The target was the ferredoxin subunit of a non-heme iron oxygenase from Alphaproteobacteria.

Target sequence: MPWIKTIPTSELGEEGLASAQAGNVWVALYRVDEEYYATSVVCTHGQASLADGYLEGHNIECPLHQGTFDVRTGKPTGAPCTVPVRTFRVRVEDDVILVEVGQGEV

The starting binder was a nanobody (VHH) of 118 residues: QVQLQESGGGLVQAGGSLRLSCAASGYTGIPLAMGWYRQAPGKEREFVAAIFIAGFTIYADSVKGRFTISRDNAKNTVYLQMNSLKPEDTAVYYCAAQLDIFDDALYWGQGTQVTVSS

The site on the target comprised strand residues S19, Q21, V25, W26 and S40, much of the loop from V41 to S49, further loop residues N24, V83 and R86, and helical residues A51, D52 and E105. Numbering is sequential along each chain and follows no antibody scheme.

All structures and binding outcomes were computed, and none was measured. Each mutant was made from the best design so far, called the incumbent, and compared with it.

## Q98→W

Q98, in the binder's CDR3, only grazed target W26. With Q98→W on the binder, predicted binding fell far below the incumbent's. The mutant could not be placed reliably on the target, so its contacts were unknown. Possibly the gap around glutamine was too small for a rigid indole ring.

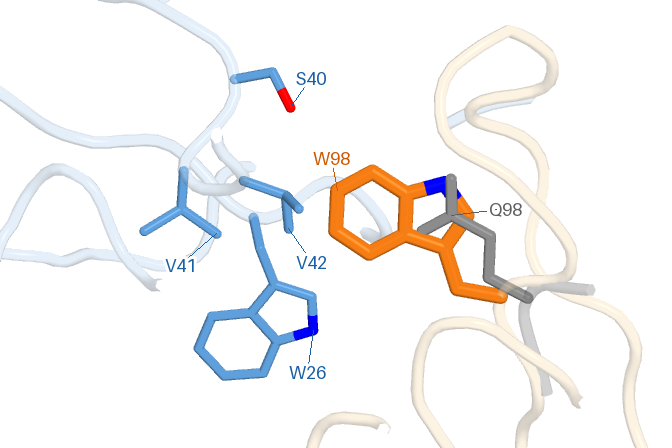
Q98→W, with the old side chain in gray, the new one in orange, and target W26, S40, V41 and V42 in blue. These views use one predicted model apiece and draw its polar contacts as dashes; the description keeps to bonds found in a majority of the models.

## L32→W

L32, in the binder's CDR1, rested against target Q47. With L32→W applied, modelled binding was greatly reduced. No dependable complex emerged, but tryptophan may have been too bulky to lie against this target loop.

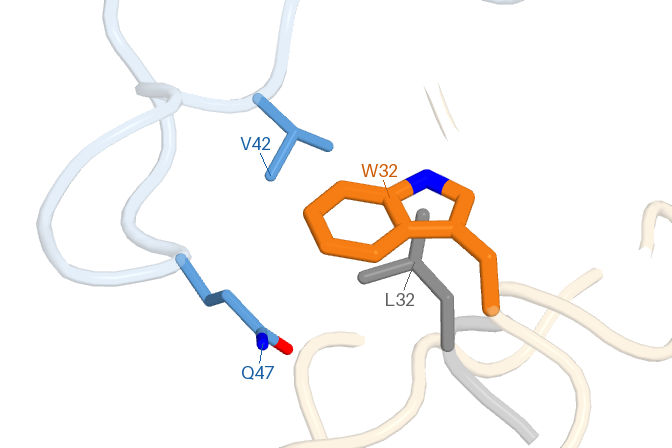
L32→W beside target V42 and Q47.

## A50→R

The methyl group of A50, in the binder's CDR2, touched target W26. Had A50→R been adopted, the target was expected to be held far more weakly. The binding geometry became uncertain. A long, charged side chain probably found neither room nor enough water where alanine had met the indole.

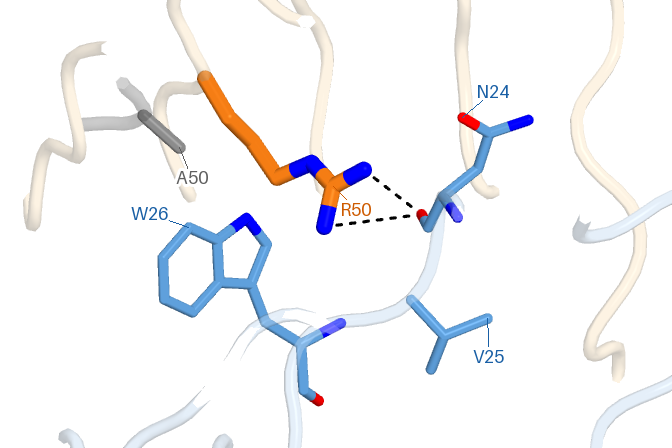
A50→R with target N24, V25 and W26.

## I58→A

I58, in the binder's CDR2, lay across target S19, W26 and V41. With I58→A included, the binder was predicted to underperform the incumbent by a wide margin. Its placement was unreliable. Trimming isoleucine to a methyl group presumably removed packing surface that the interface needed.

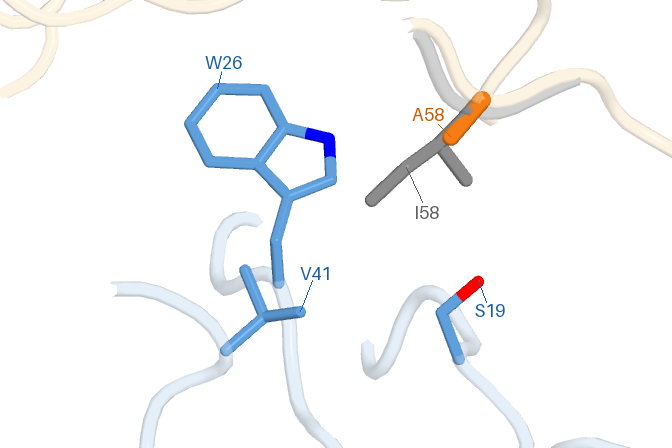
I58→A, overlaid on the earlier design's pose, with target S19, W26 and V41.

## L106→Q

L106, in the binder's CDR3, contacted target N24 and W26. L106→Q brought computed binding down relative to the incumbent, and left no trustworthy picture of the contacts. Glutamine is close to leucine in size, so the likely cost lay in putting a polar amide where a hydrocarbon had packed.

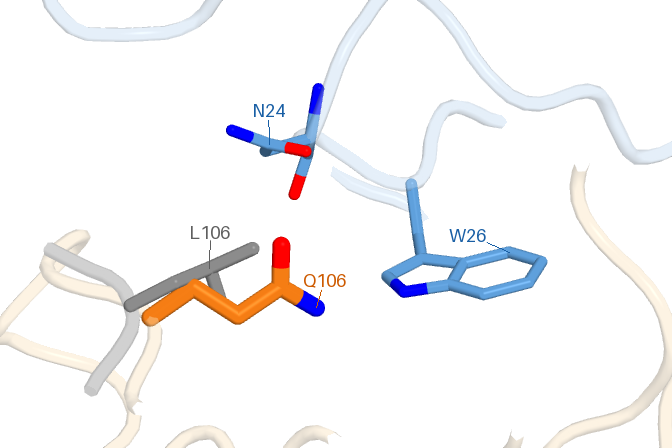
L106→Q near target N24 and W26.

## L106→H

Histidine replaced the same binder leucine beside target N24 and W26. With L106→H applied, predicted binding was reduced, and the pose was again unsettled. Since both an amide and a polar ring fell short, this position seemed to prefer a nonpolar side chain.

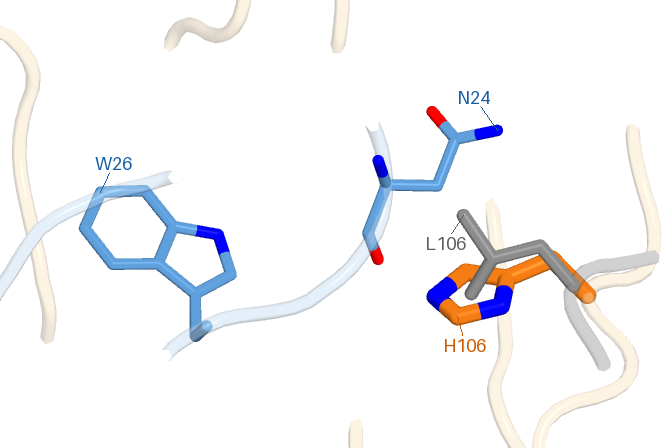
L106→H near target N24 and W26.

## F52→L

F52, in the binder's CDR2, sat among target W26, V41 and V42. Adopting F52→L was expected to loosen the hold on the target. No clear binding mode was found. Leucine kept the hydrophobic character, which suggested that this patch also rewarded the breadth and flatness of an aromatic ring.

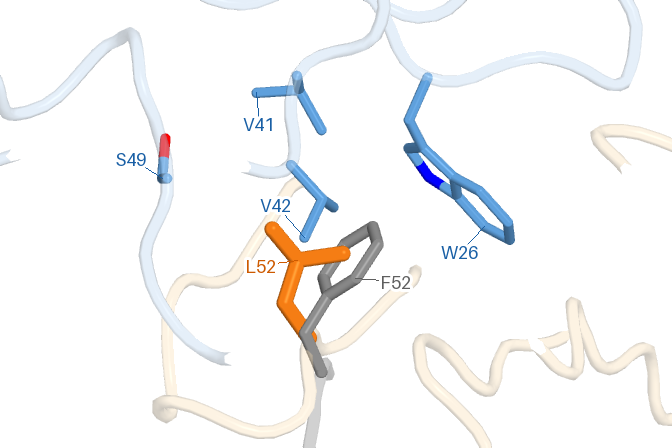
F52→L with target W26, V41, V42 and S49.

## F56→H

F56, also in the binder's CDR2, covered target V41, A48 and S49. Carrying F56→H, the binder was predicted to trail the incumbent. Its contacts could not be read with confidence, but a smaller, more polar ring was plausibly a poorer partner for valine and alanine.

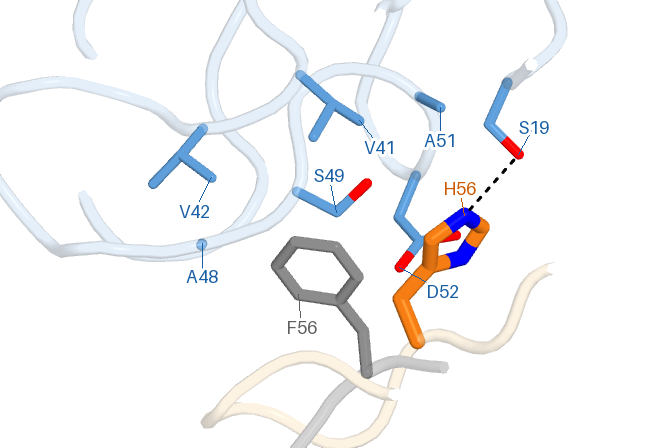
F56→H among target S19, V41, V42, A48, S49, A51 and D52.

## L32→D

Aspartate replaced binder L32, which lay against target Q47. L32→D sent computed binding far below the incumbent's, with no reliable pose. A carboxylate is costly to withdraw from water, and the neutral target residues nearby probably offered little in return.

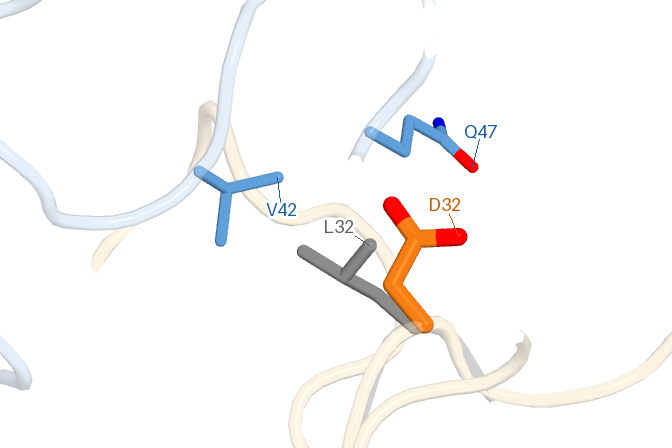
L32→D, overlaid on the earlier design's pose, with target V42 and Q47.

## L32→A

This mutation shortened the binder leucine that reached target Q47. With L32→A applied, modelled binding was reduced, and the arrangement of the complex was doubtful. Alanine added neither bulk nor charge, so the loss suggested that leucine's own packing was useful. The starting design remained the incumbent.

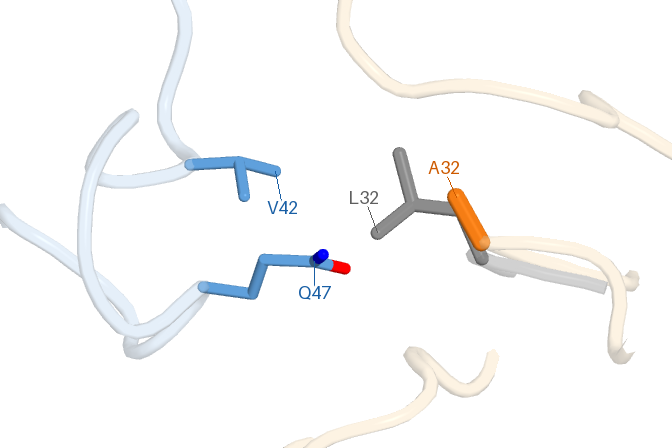
L32→A beside target V42 and Q47.

## I58→Y

Tyrosine replaced binder I58, which touched target S19, W26 and V41. With I58→Y adopted, the target was predicted to be held more tightly, and this mutant became the incumbent.

Y58 lay against target S19 and W26 but no longer V41, while binder L32 gained contact with target V42. The binder's framework lost hydrogen bonds, from Y37 to the backbone of target G23 and from R45 to target N24 and the backbone of V106. An aromatic ring beside W26 may have outweighed these losses, although the wider rearrangement made the cause hard to isolate.

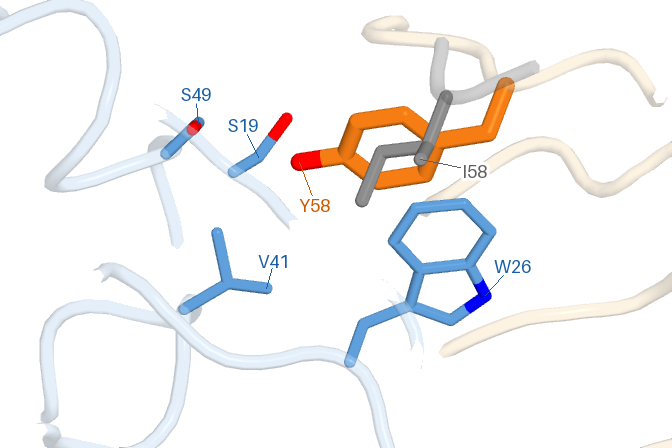
I58→Y with target S19, W26, V41 and S49.

## A50→V

In the new incumbent, binder A50 had no consistent contact with the target. With A50→V included, the binder was expected to outbind the incumbent, and the mutation was carried forward alongside Y58.

V50 reached target W26, and binder Y58 gained a hydrogen bond to target S49. Valine probably filled a small hydrophobic gap beside the indole without the length or charge of arginine. The failure of one larger residue had not ruled out a modest enlargement.

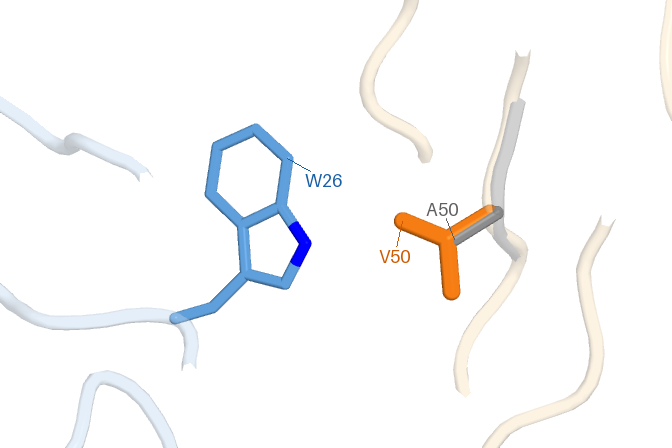
A50→V next to target W26.

## L32→N

Binder L32 now rested on target V42. With L32→N on the binder, predicted binding went down. N32 only brushed V42. Elsewhere, binder A54 met target Q47, and binder D104 lost its contact with the like-charged target E105. Asparagine's polar amide likely suited valine poorly, and together with the earlier mutants this pointed to a medium-sized hydrophobic residue at position 32.

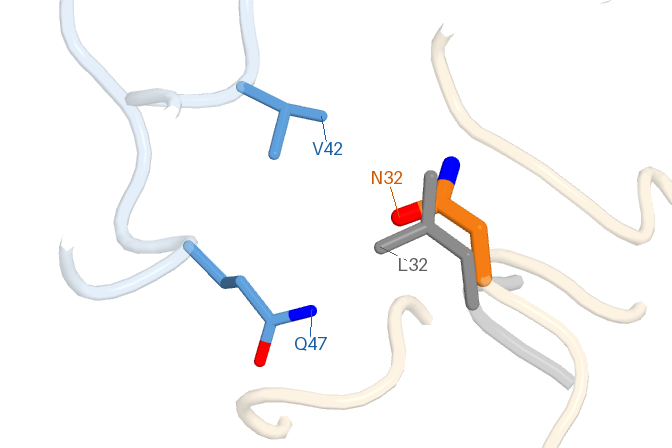
L32→N beside target V42 and Q47.

## F56→W

Tryptophan replaced binder F56, still lying over target V41, A48 and S49. With F56→W applied, computed binding was sharply reduced, and no convincing pose remained. The larger ring may not have fitted against the loop. Given the histidine result, phenylalanine appeared to offer a suitable balance of size and hydrophobicity.

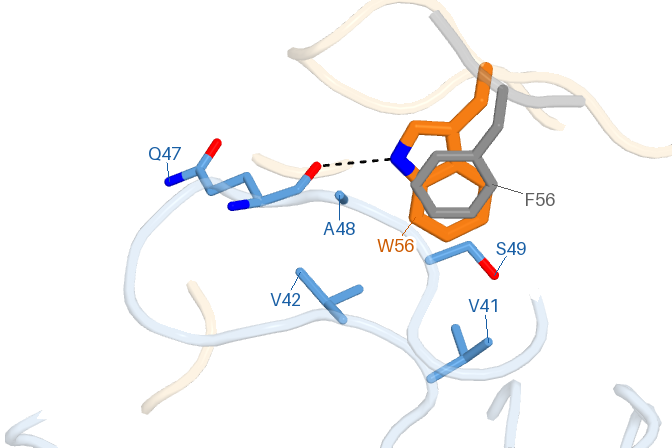
F56→W among target V41, V42, Q47, A48 and S49.

## Y58→W

Binder Y58 contacted target S19 and W26 and formed a hydrogen bond with S49. Had Y58→W been adopted, the predicted hold on the target would have been far weaker. The mutant's position was uncertain. Aromatic character alone seemed insufficient, perhaps because the indole was too wide and lacked tyrosine's hydroxyl.

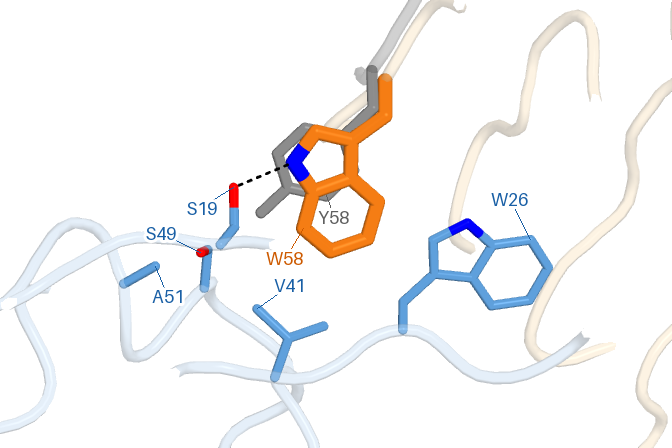
Y58→W with target S19, W26, V41, S49 and A51.

## F102→H

F102, in the binder's CDR3, made only glancing contact with target V83. Carrying F102→H, the binder was expected to underperform the incumbent. H102 touched V83 just as lightly, so the contacts did not explain the decline.

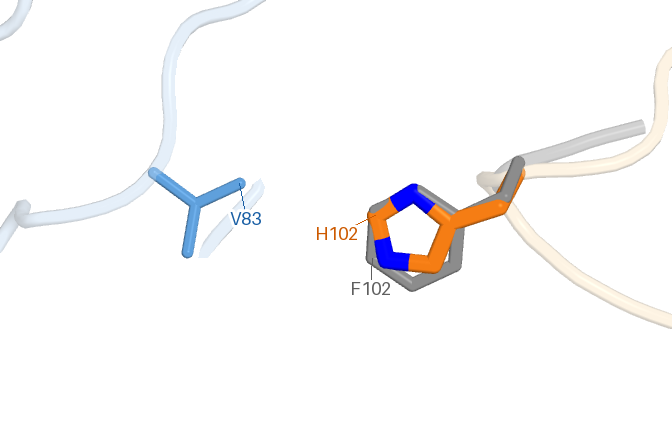
F102→H near target V83.

## D104→Y

D104, in the binder's CDR3, formed a salt bridge with target R86 but also lay against the negatively charged target E105. D104→Y raised predicted binding, and it joined V50 and Y58 in the incumbent.

Y104 nestled against target V25, R86 and E105 and formed a hydrogen bond with target S40. Broader packing, the new hydrogen bond and relief from charge repulsion probably more than repaid the lost salt bridge.

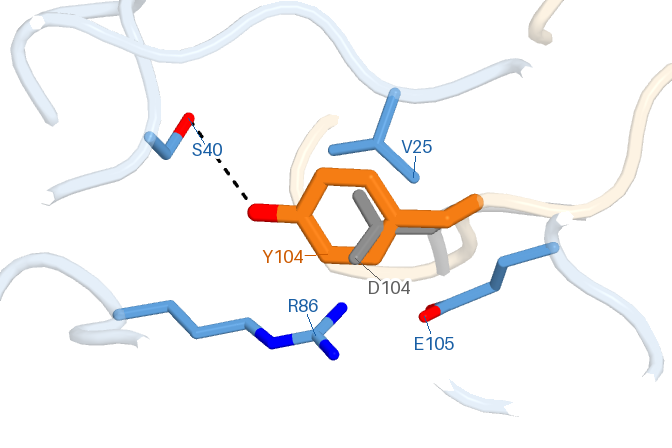
D104→Y with target V25, S40, R86 and E105.

## Y58→I

This mutation restored the binder's original isoleucine in place of Y58, which touched target S19 and W26 and hydrogen-bonded to S49. With Y58→I applied, modelled binding was reduced, so tyrosine stayed. I58 contacted only target W26, while binder A54 gained contact with target Q47. The reversal suggested that tyrosine's reach and hydroxyl remained useful in the altered interface.

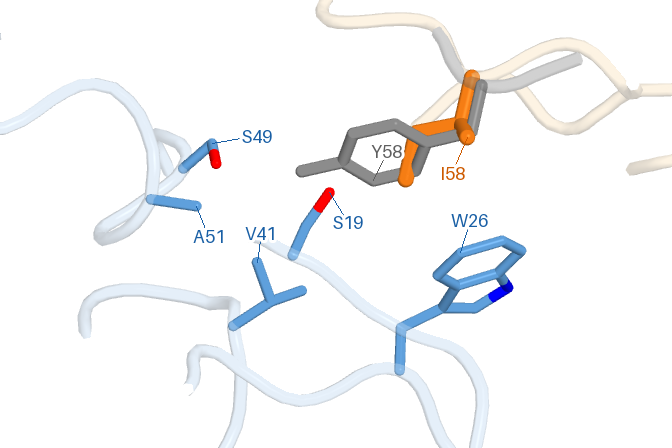
Y58→I with target S19, W26, V41, S49 and A51.

## The resulting design

The best design combined A50→V, I58→Y and D104→Y. It was predicted to bind far better than the starting nanobody, and its interface was modelled with confidence.

Final sequence: QVQLQESGGGLVQAGGSLRLSCAASGYTGIPLAMGWYRQAPGKEREFVAVIFIAGFTYYADSVKGRFTISRDNAKNTVYLQMNSLKPEDTAVYYCAAQLDIFDYALYWGQGTQVTVSS

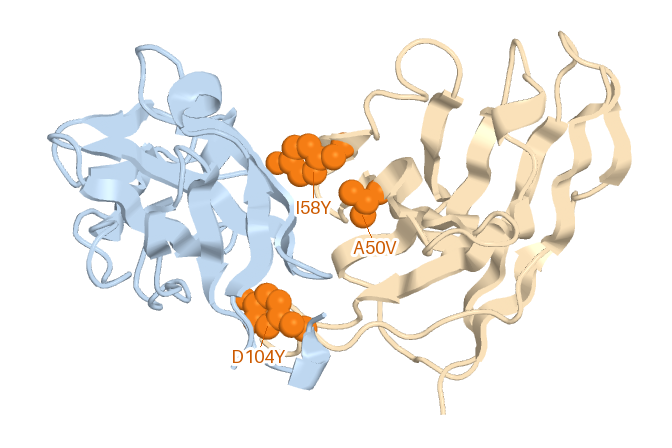
The whole final complex, with the target in pale blue, the binder in pale orange, and the side chains that differ from the start as orange spheres.

The predictions favored a binder that surrounded target W26 and the neighboring V41 and V42 with closely fitted hydrophobic and aromatic side chains. Binder CDR2 supplied most of them: a small branched residue at 50, phenylalanines at 52 and 56, and a tyrosine at 58 that could also hydrogen-bond to target S49. Binder F47, I53 and I101 contributed contacts too, but were never varied.

Around this core, the predictions favored leucine at binder positions 32 and 106 and phenylalanine at 102. At 104 they preferred a neutral tyrosine, able to reach target V25 and S40, to an acid beside target E105. They argued against tryptophan at binder positions 32, 56, 58 and 98, aspartate at 32, arginine at 50, polar replacements at 32, 56, 102 and 106, and smaller side chains at 32, 52 and 58.